The starting design is a 92-residue minibinder that lays two of its helices against the tail tube terminator protein.

Target: MSRRTSIVKALIQRIGEELDGSQPDKYYTNIYGNVSYKTFKFEEIQEFPYIGVMAGSESYQYQASRQKWNFLGVSIFLYDQDEDDVQLKLEYLIEDIKTIIDSEYEITYTVTKPDGSELIAKTTEMDMISTDTDEGIFKPFGFAEVQITIRYAADRRIYD

Starting binder: MEETIRRVEDIARRSGDRQAQFAAKMLRILSGGISDEEFERLYRATKRPDGTTLEEALDRNEPGNPQYVRRFIELTAALTVAILRAILARRQ

Predicted starting complex, target first:
Amino acid sequence: MSRRTSIVKALIQRIGEELDGSQPDKYYTNIYGNVSYKTFKFEEIQEFPYIGVMAGSESYQYQASRQKWNFLGVSIFLYDQDEDDVQLKLEYLIEDIKTIIDSEYEITYTVTKPDGSELIAKTTEMDMISTDTDEGIFKPFGFAEVQITIRYAADRRIYD
Amino acid sequence: MEETIRRVEDIARRSGDRQAQFAAKMLRILSGGISDEEFERLYRATKRPDGTTLEEALDRNEPGNPQYVRRFIELTAALTVAILRAILARRQ
């Protein structure tokens, strides 16, 4: 499994585990496991609230220590339905995502090398970038997008 | 379906309107959950109460006109909602 895919799947697992109703003093919402990897083509939305996580653009910063910092852009899409005030429900979901991102910036992920060997690594930073919401144009549905950046380090690939 | 979505995205981008761009984004994402045949059916059925269709809006292509952009947003969002309802109906 690639670094990018492993990181996104680990984030999905964390969101599902944190928003399971077991922490009512910390979170507003139980999503009942309705979080998955979202693509542009075949999306499975079954129940609300629902959270879709997508990897986006990645940027790079080379370090003097021969490390390369990778800044992976991730979009967290929030979906809900309410006949009265879906925007209020979305605001609670947004608060919960902020709490998750702020509470633990390290994600443990697995690297599978070409020779089949595996190693475990951790991301080094997770930053909120922006939140965008609709203005009621999809009622009774509501959508929001939380953009984050996840930094992970990898050595420059030198095979000698 | 891809051409229609690209036309919507292009008009939204050129309008500079945040809601138009968000509507186009959600249309692209949710359209991946239905077939080309079902998209075409829903697209053809998408119209305003005054009878203005999404197809007519795409042909008019007036992203600099605020009144046009408002109608374009409503039509795009209506199609997006119809697509989401179709996705939900198939899962039951």

On the binder's helix 2, Phe22, Met26, Ile29 and Leu30 cover a largely aromatic target surface, while Arg18 and Lys25 form salt bridges to acidic residues nearby. Helix 5 runs along the target's Ile137, Phe138 and Phe141. Every structure and outcome here is computed, so the verdicts reflect predictions rather than measured affinities. Each variant is built on the current lead and compared with it.

Q: With tyrosine in place of Gln19 and leucine in place of Ile87, is the binder predicted to retain less affinity?

A: Yes, less. On helix 2, Tyr19 adds a hydrogen bond to the target's Glu135, and on helix 5, Leu87 reaches target Phe42. However, binder Arg18 loses its hydrogen bond to the target's Thr133 backbone, which may offset those gains.

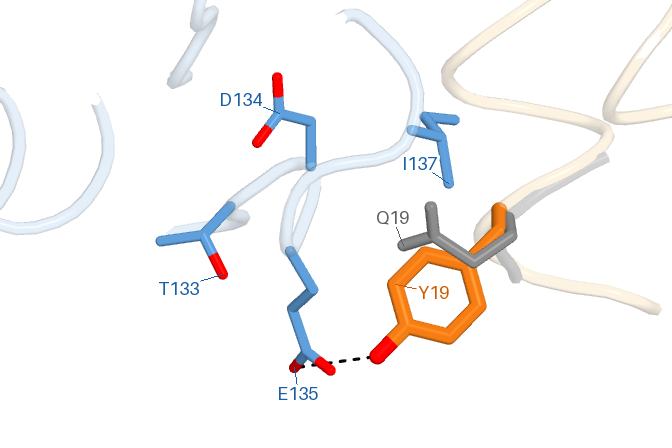
Tyrosine in place of Gln19 near target Asp134 and Glu135, with the old side chain gray, the new one orange and target residues blue. These views use one predicted model apiece and draw its polar contacts as dashes; the description keeps to bonds found in a majority of the models.

Q: How would you categorise asparagine in place of Gln19, isoleucine in place of Thr80 and methionine in place of Leu88?

A: Strongly affinity-reducing, by prediction. The shorter Asn19 only grazes target Glu135. On helix 5, Ile80 adds target Phe143, but Met88 trades target Phe141 for Gln46. No single mutation can be blamed.

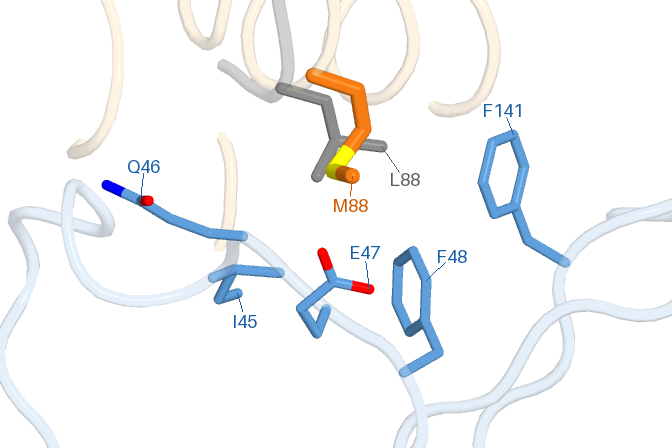
Methionine in place of Leu88, with target Ile45, Gln46, Phe48 and Phe141.

Q: Might tyrosine in place of Phe22, isoleucine in place of Leu84 and valine in place of Arg85 be expected to weaken binding?

A: Yes, poorer binding is expected. On helix 5, Ile84 gains target Phe42 and Val85 keeps target Phe141. But Tyr22 lets go of target Ala144, and other helix 2 residues lose target Phe77 and Tyr79, suggesting a looser fit.

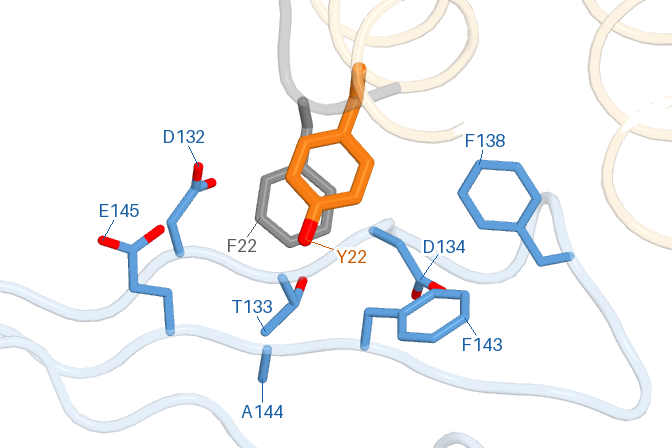
Tyrosine in place of Phe22, with target Asp132, Phe138, Phe143 and Ala144.

Q: Does valine in place of Glu38 leave the binder with less predicted affinity?

A: No, it holds more, and becomes the current lead. Neither side chain at this helix 3 position steadily touches the target, so the effect is presumably indirect. Binder Leu30 and Leu84 pick up target Phe40, though contacts with target Phe77 and Ile45 slip.

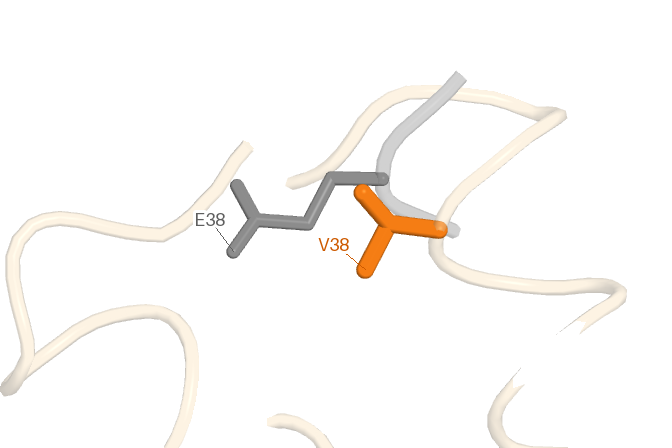
Valine in place of Glu38, with no target residue close enough to draw.

Q: Which category fits valine in place of Ile29, aspartate in place of Gly33 and leucine in place of Ile73?

A: Sharply affinity-reducing in the model. Val29 still meets target Phe77, Leu73 still meets target Ile137, and the binder's loop residue Asp33 forms a salt bridge with target Lys38. The lead's new Phe40 contacts disappear, perhaps outweighing that charge pair.

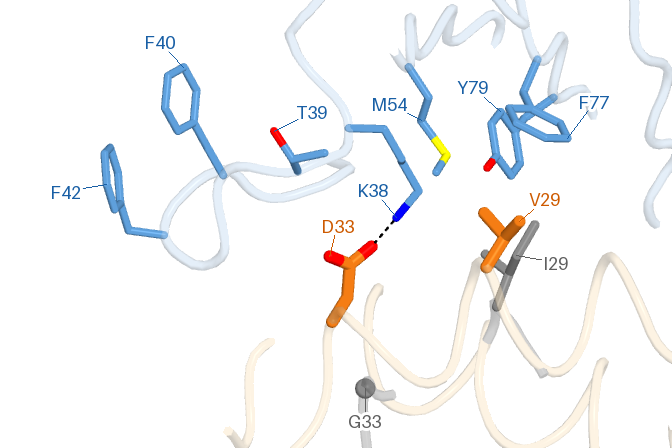
Valine in place of Ile29 and aspartate in place of Gly33, near target Lys38, Phe40 and Phe77.

Q: Should we expect poorer binding with arginine in place of Gln19, serine in place of Gly33 and valine in place of Thr80?

A: Yes, it should bind more poorly. Ser33 gains a hydrogen bond to the target's Phe42 backbone and Val80 stays on target Phe138. Arg19 lacks the bond that glutamine makes to the target's Asp134 backbone, and the Phe40 contacts again vanish.

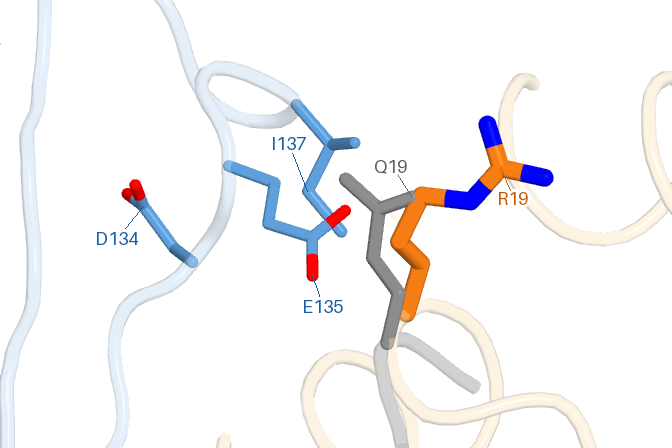
Arginine in place of Gln19, beside target Asp134, Glu135 and Ile137.

Q: Is arginine in place of Leu42 predicted to retain less affinity?

A: Yes, it retains less. This helix 3 position has no lasting target contact before or after. The binder nevertheless loses contacts with target Phe40 and Pro140, possibly because its helices settle differently.

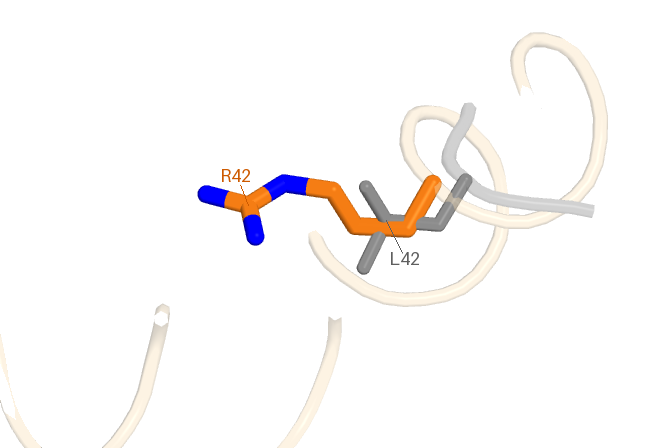
Arginine in place of Leu42, with no target residue within drawing range.

Q: Are isoleucine in place of Thr80 and lysine in place of Arg91 together affinity-enhancing, affinity-reducing or affinity-neutral?

A: Strongly affinity-reducing, as computed. Ile80 again adds target Phe143, and Lys91, at the end of helix 5, hydrogen-bonds to the target's Glu43 backbone. Binder Leu84 loses target Phe40, but the contacts hardly explain so large a drop.

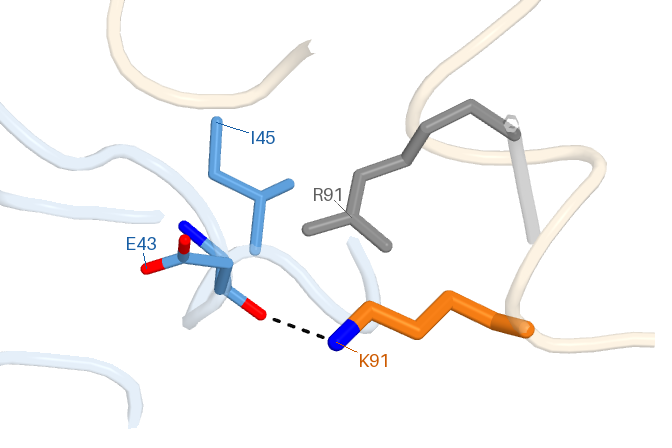
Lysine in place of Arg91 near target Glu43 and Ile45, with the old binder overlaid on the new pose.

Q: Might leucine in place of Gln19, arginine in place of Leu42 and methionine in place of Leu84 be expected to bind more poorly?

A: No; this variant should bind better, and all three mutations carry forward. Leu19 gives up a hydrogen bond but lies against target Asp134, Glu135 and Ile137. The flexible Met84 swaps target Phe40 for Phe48, and binder Met26 gains target Phe77. Arg42, still out of contact, was unfavorable alone, so the gain probably comes from the other mutations or the combination.

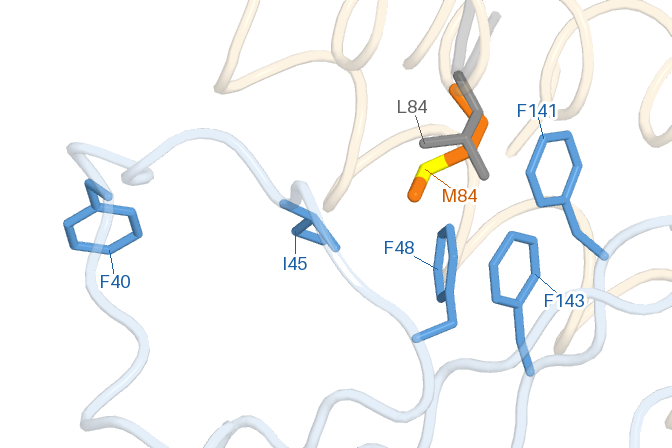
Methionine in place of Leu84, among target Phe40, Phe48, Phe141 and Phe143.

Q: Does valine in place of Ala23 lower the predicted affinity?

A: Yes, it does. On helix 2, alanine only brushes target Ile137 and Phe138, while valine presses against them. The added bulk may wedge the helix away: binder Phe22 loses Phe138, and Arg18 loses its bonds to target Thr133 and Glu135.

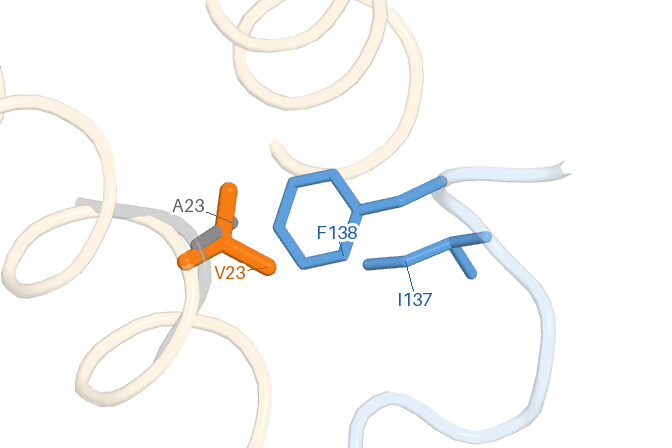
Valine in place of Ala23, facing target Ile137 and Phe138.

Q: How would you classify isoleucine in place of Ala23 with phenylalanine in place of Ile29?

A: Markedly affinity-reducing, by prediction. Ile23 fills the same space against target Ile137 and Phe138, and Phe29 leaves target Phe77 for Tyr79 and the Phe40 loop. Binder Met26 loses both Phe77 and Tyr79, suggesting that the larger side chains displace helix 2.

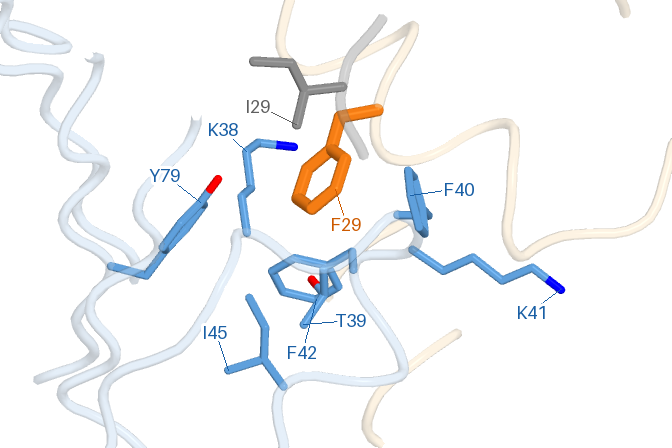
Phenylalanine in place of Ile29, with target Phe40, Lys41, Phe42 and Tyr79.

Q: Would glutamate in place of Gly32 be expected to bind more poorly?

A: No; binding should be similar, and the lead stays. This binder loop position goes from skimming target Phe40 and Phe42 to resting on Phe40, apparently with little net benefit.

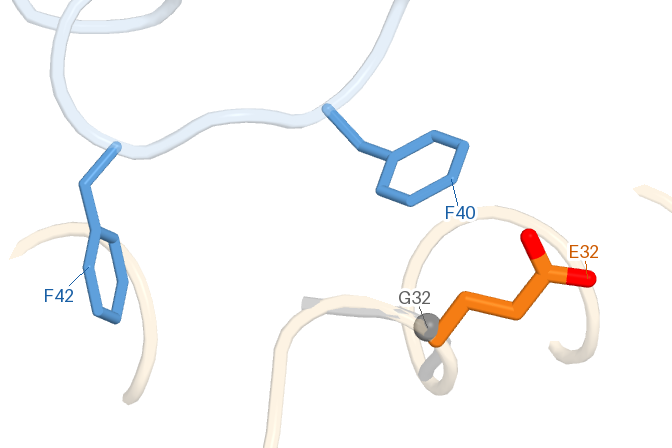
Glutamate in place of Gly32, near target Phe40 and Phe42.

Q: With valine in place of Ile29, glutamine in place of Thr80 and serine in place of Leu88, is less affinity predicted?

A: Yes, far less. Gln80 keeps target Phe138, but Val29 shifts from target Phe77 to Lys38, and the small, polar Ser88 loses target Phe48 and Phe141. New polar bonds to target Glu43 seem unable to replace that hydrophobic contact.

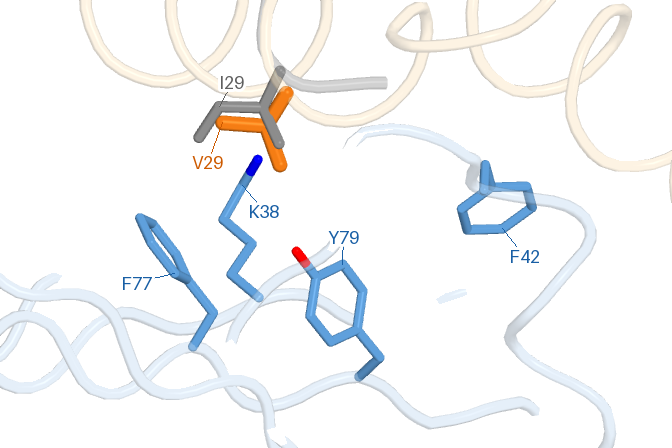
Valine in place of Ile29, with target Lys38, Phe77 and Tyr79.

Q: Which category suits glutamate in place of Ala23, phenylalanine in place of Met26 and alanine in place of Leu88?

A: Strongly affinity-reducing in the model. Glu23 puts a charge against the target's hydrophobic Ile137 and Phe138, Phe26 misses target Phe77, and Ala88 falls short of target Phe48 and Phe141. Any of these could contribute.

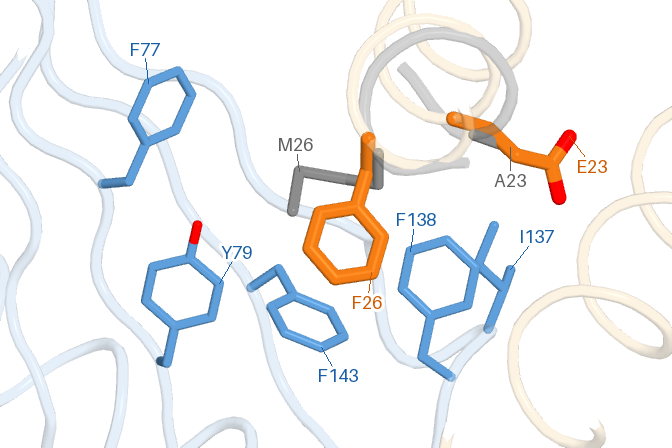
Phenylalanine in place of Met26 and glutamate in place of Ala23, with target Phe77, Ile137, Phe138 and Phe143.

Q: Might arginine in place of Lys25, valine in place of Ile29 and tryptophan in place of Gly33 be expected to weaken binding?

A: Yes, much poorer binding is expected. Arg25 preserves the salt bridge to target Glu145, Val29 keeps target Phe77, and Trp33 reaches target Phe40. Binder Arg85 loses target Pro140, but the contacts leave the size of the fall unexplained.

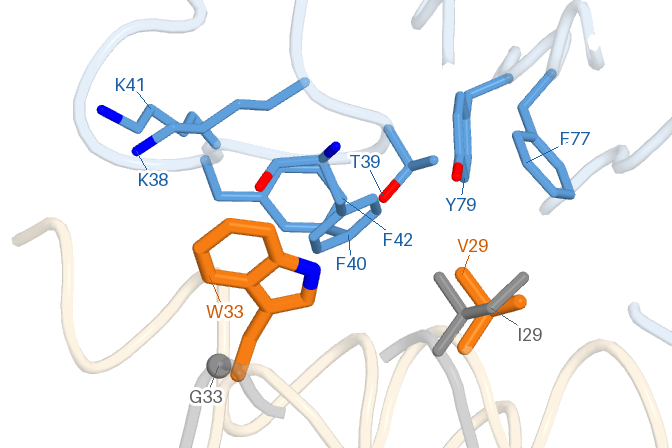
Valine in place of Ile29 and tryptophan in place of Gly33, near target Phe40, Phe42 and Phe77.

Q: Is leucine in place of Phe22 predicted to retain less affinity?

A: Yes, less. Leucine keeps target Asp134 and Phe138 but loses Asp132, Phe143 and Ala144. The broad aromatic ring appears to cover this patch better.

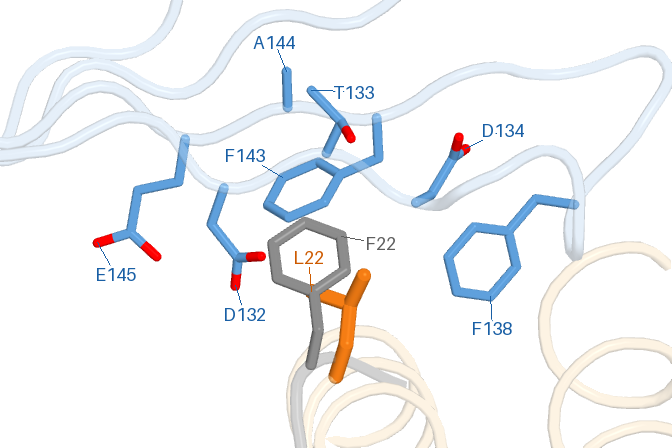
Leucine in place of Phe22, with target Asp132, Asp134, Phe138 and Phe143.

Q: How would you categorise glycine in place of Met84 with glutamine in place of Arg90?

A: Affinity-enhancing, by prediction, and both are kept. Gly84 gives up most of methionine's aromatic contacts, and Gln90, also on helix 5, loses a faint touch on target Glu44. Binder Arg18 and Phe22 shed contacts too. However, binder Leu30 gains target Tyr79 and a backbone-to-backbone hydrogen bond with target Phe42. Removing bulk may let that target loop settle closer, though neither mutation is tested alone.

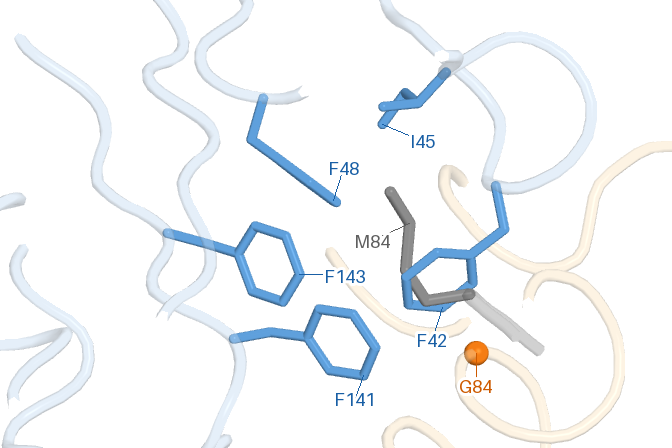
Glycine in place of Met84, with target Phe42, Phe48, Phe141 and Phe143.

That variant is the best overall, carrying Leu19, Val38, Arg42, Gly84 and Gln90. It is predicted to bind far better than the starting design, with a confidently modelled interface.

Final binder: MEETIRRVEDIARRSGDRLAQFAAKMLRILSGGISDEVFERRYRATKRPDGTTLEEALDRNEPGNPQYVRRFIELTAALTVAIGRAILAQRQ

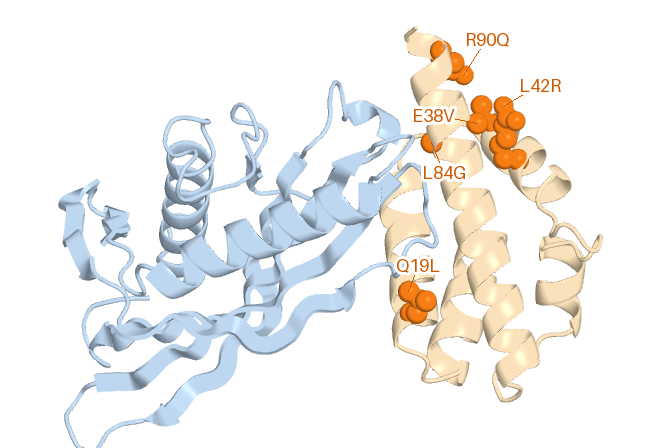
The final complex, with the target pale blue, the binder pale orange and side chains that differ from the start as orange spheres.

The predictions favor a hydrophobic binder face over the target's Phe42, Phe77, Ile137, Phe138, Phe141 and Phe143. Helix 2 supplies phenylalanine at 22 and aliphatic side chains at 19, 26, 29 and 30, flanked by Arg18 and Lys25 pairing with target Asp132 and Glu145. Helix 5 contributes Ile73, Ala77, Thr80, Val81, Ile87 and Leu88, with Arg85 and Arg91 making polar bonds. Position 84 can do without a side chain, at least alongside Gln90.

The clearest things to avoid, on these predictions, are added bulk at binder position 23 and a smaller side chain at 22. Replacing Ile29, Gly33, Thr80 or Leu88 also consistently accompanies weaker predicted binding, though always alongside other mutations. A new contact is best judged by what happens across the rest of the interface.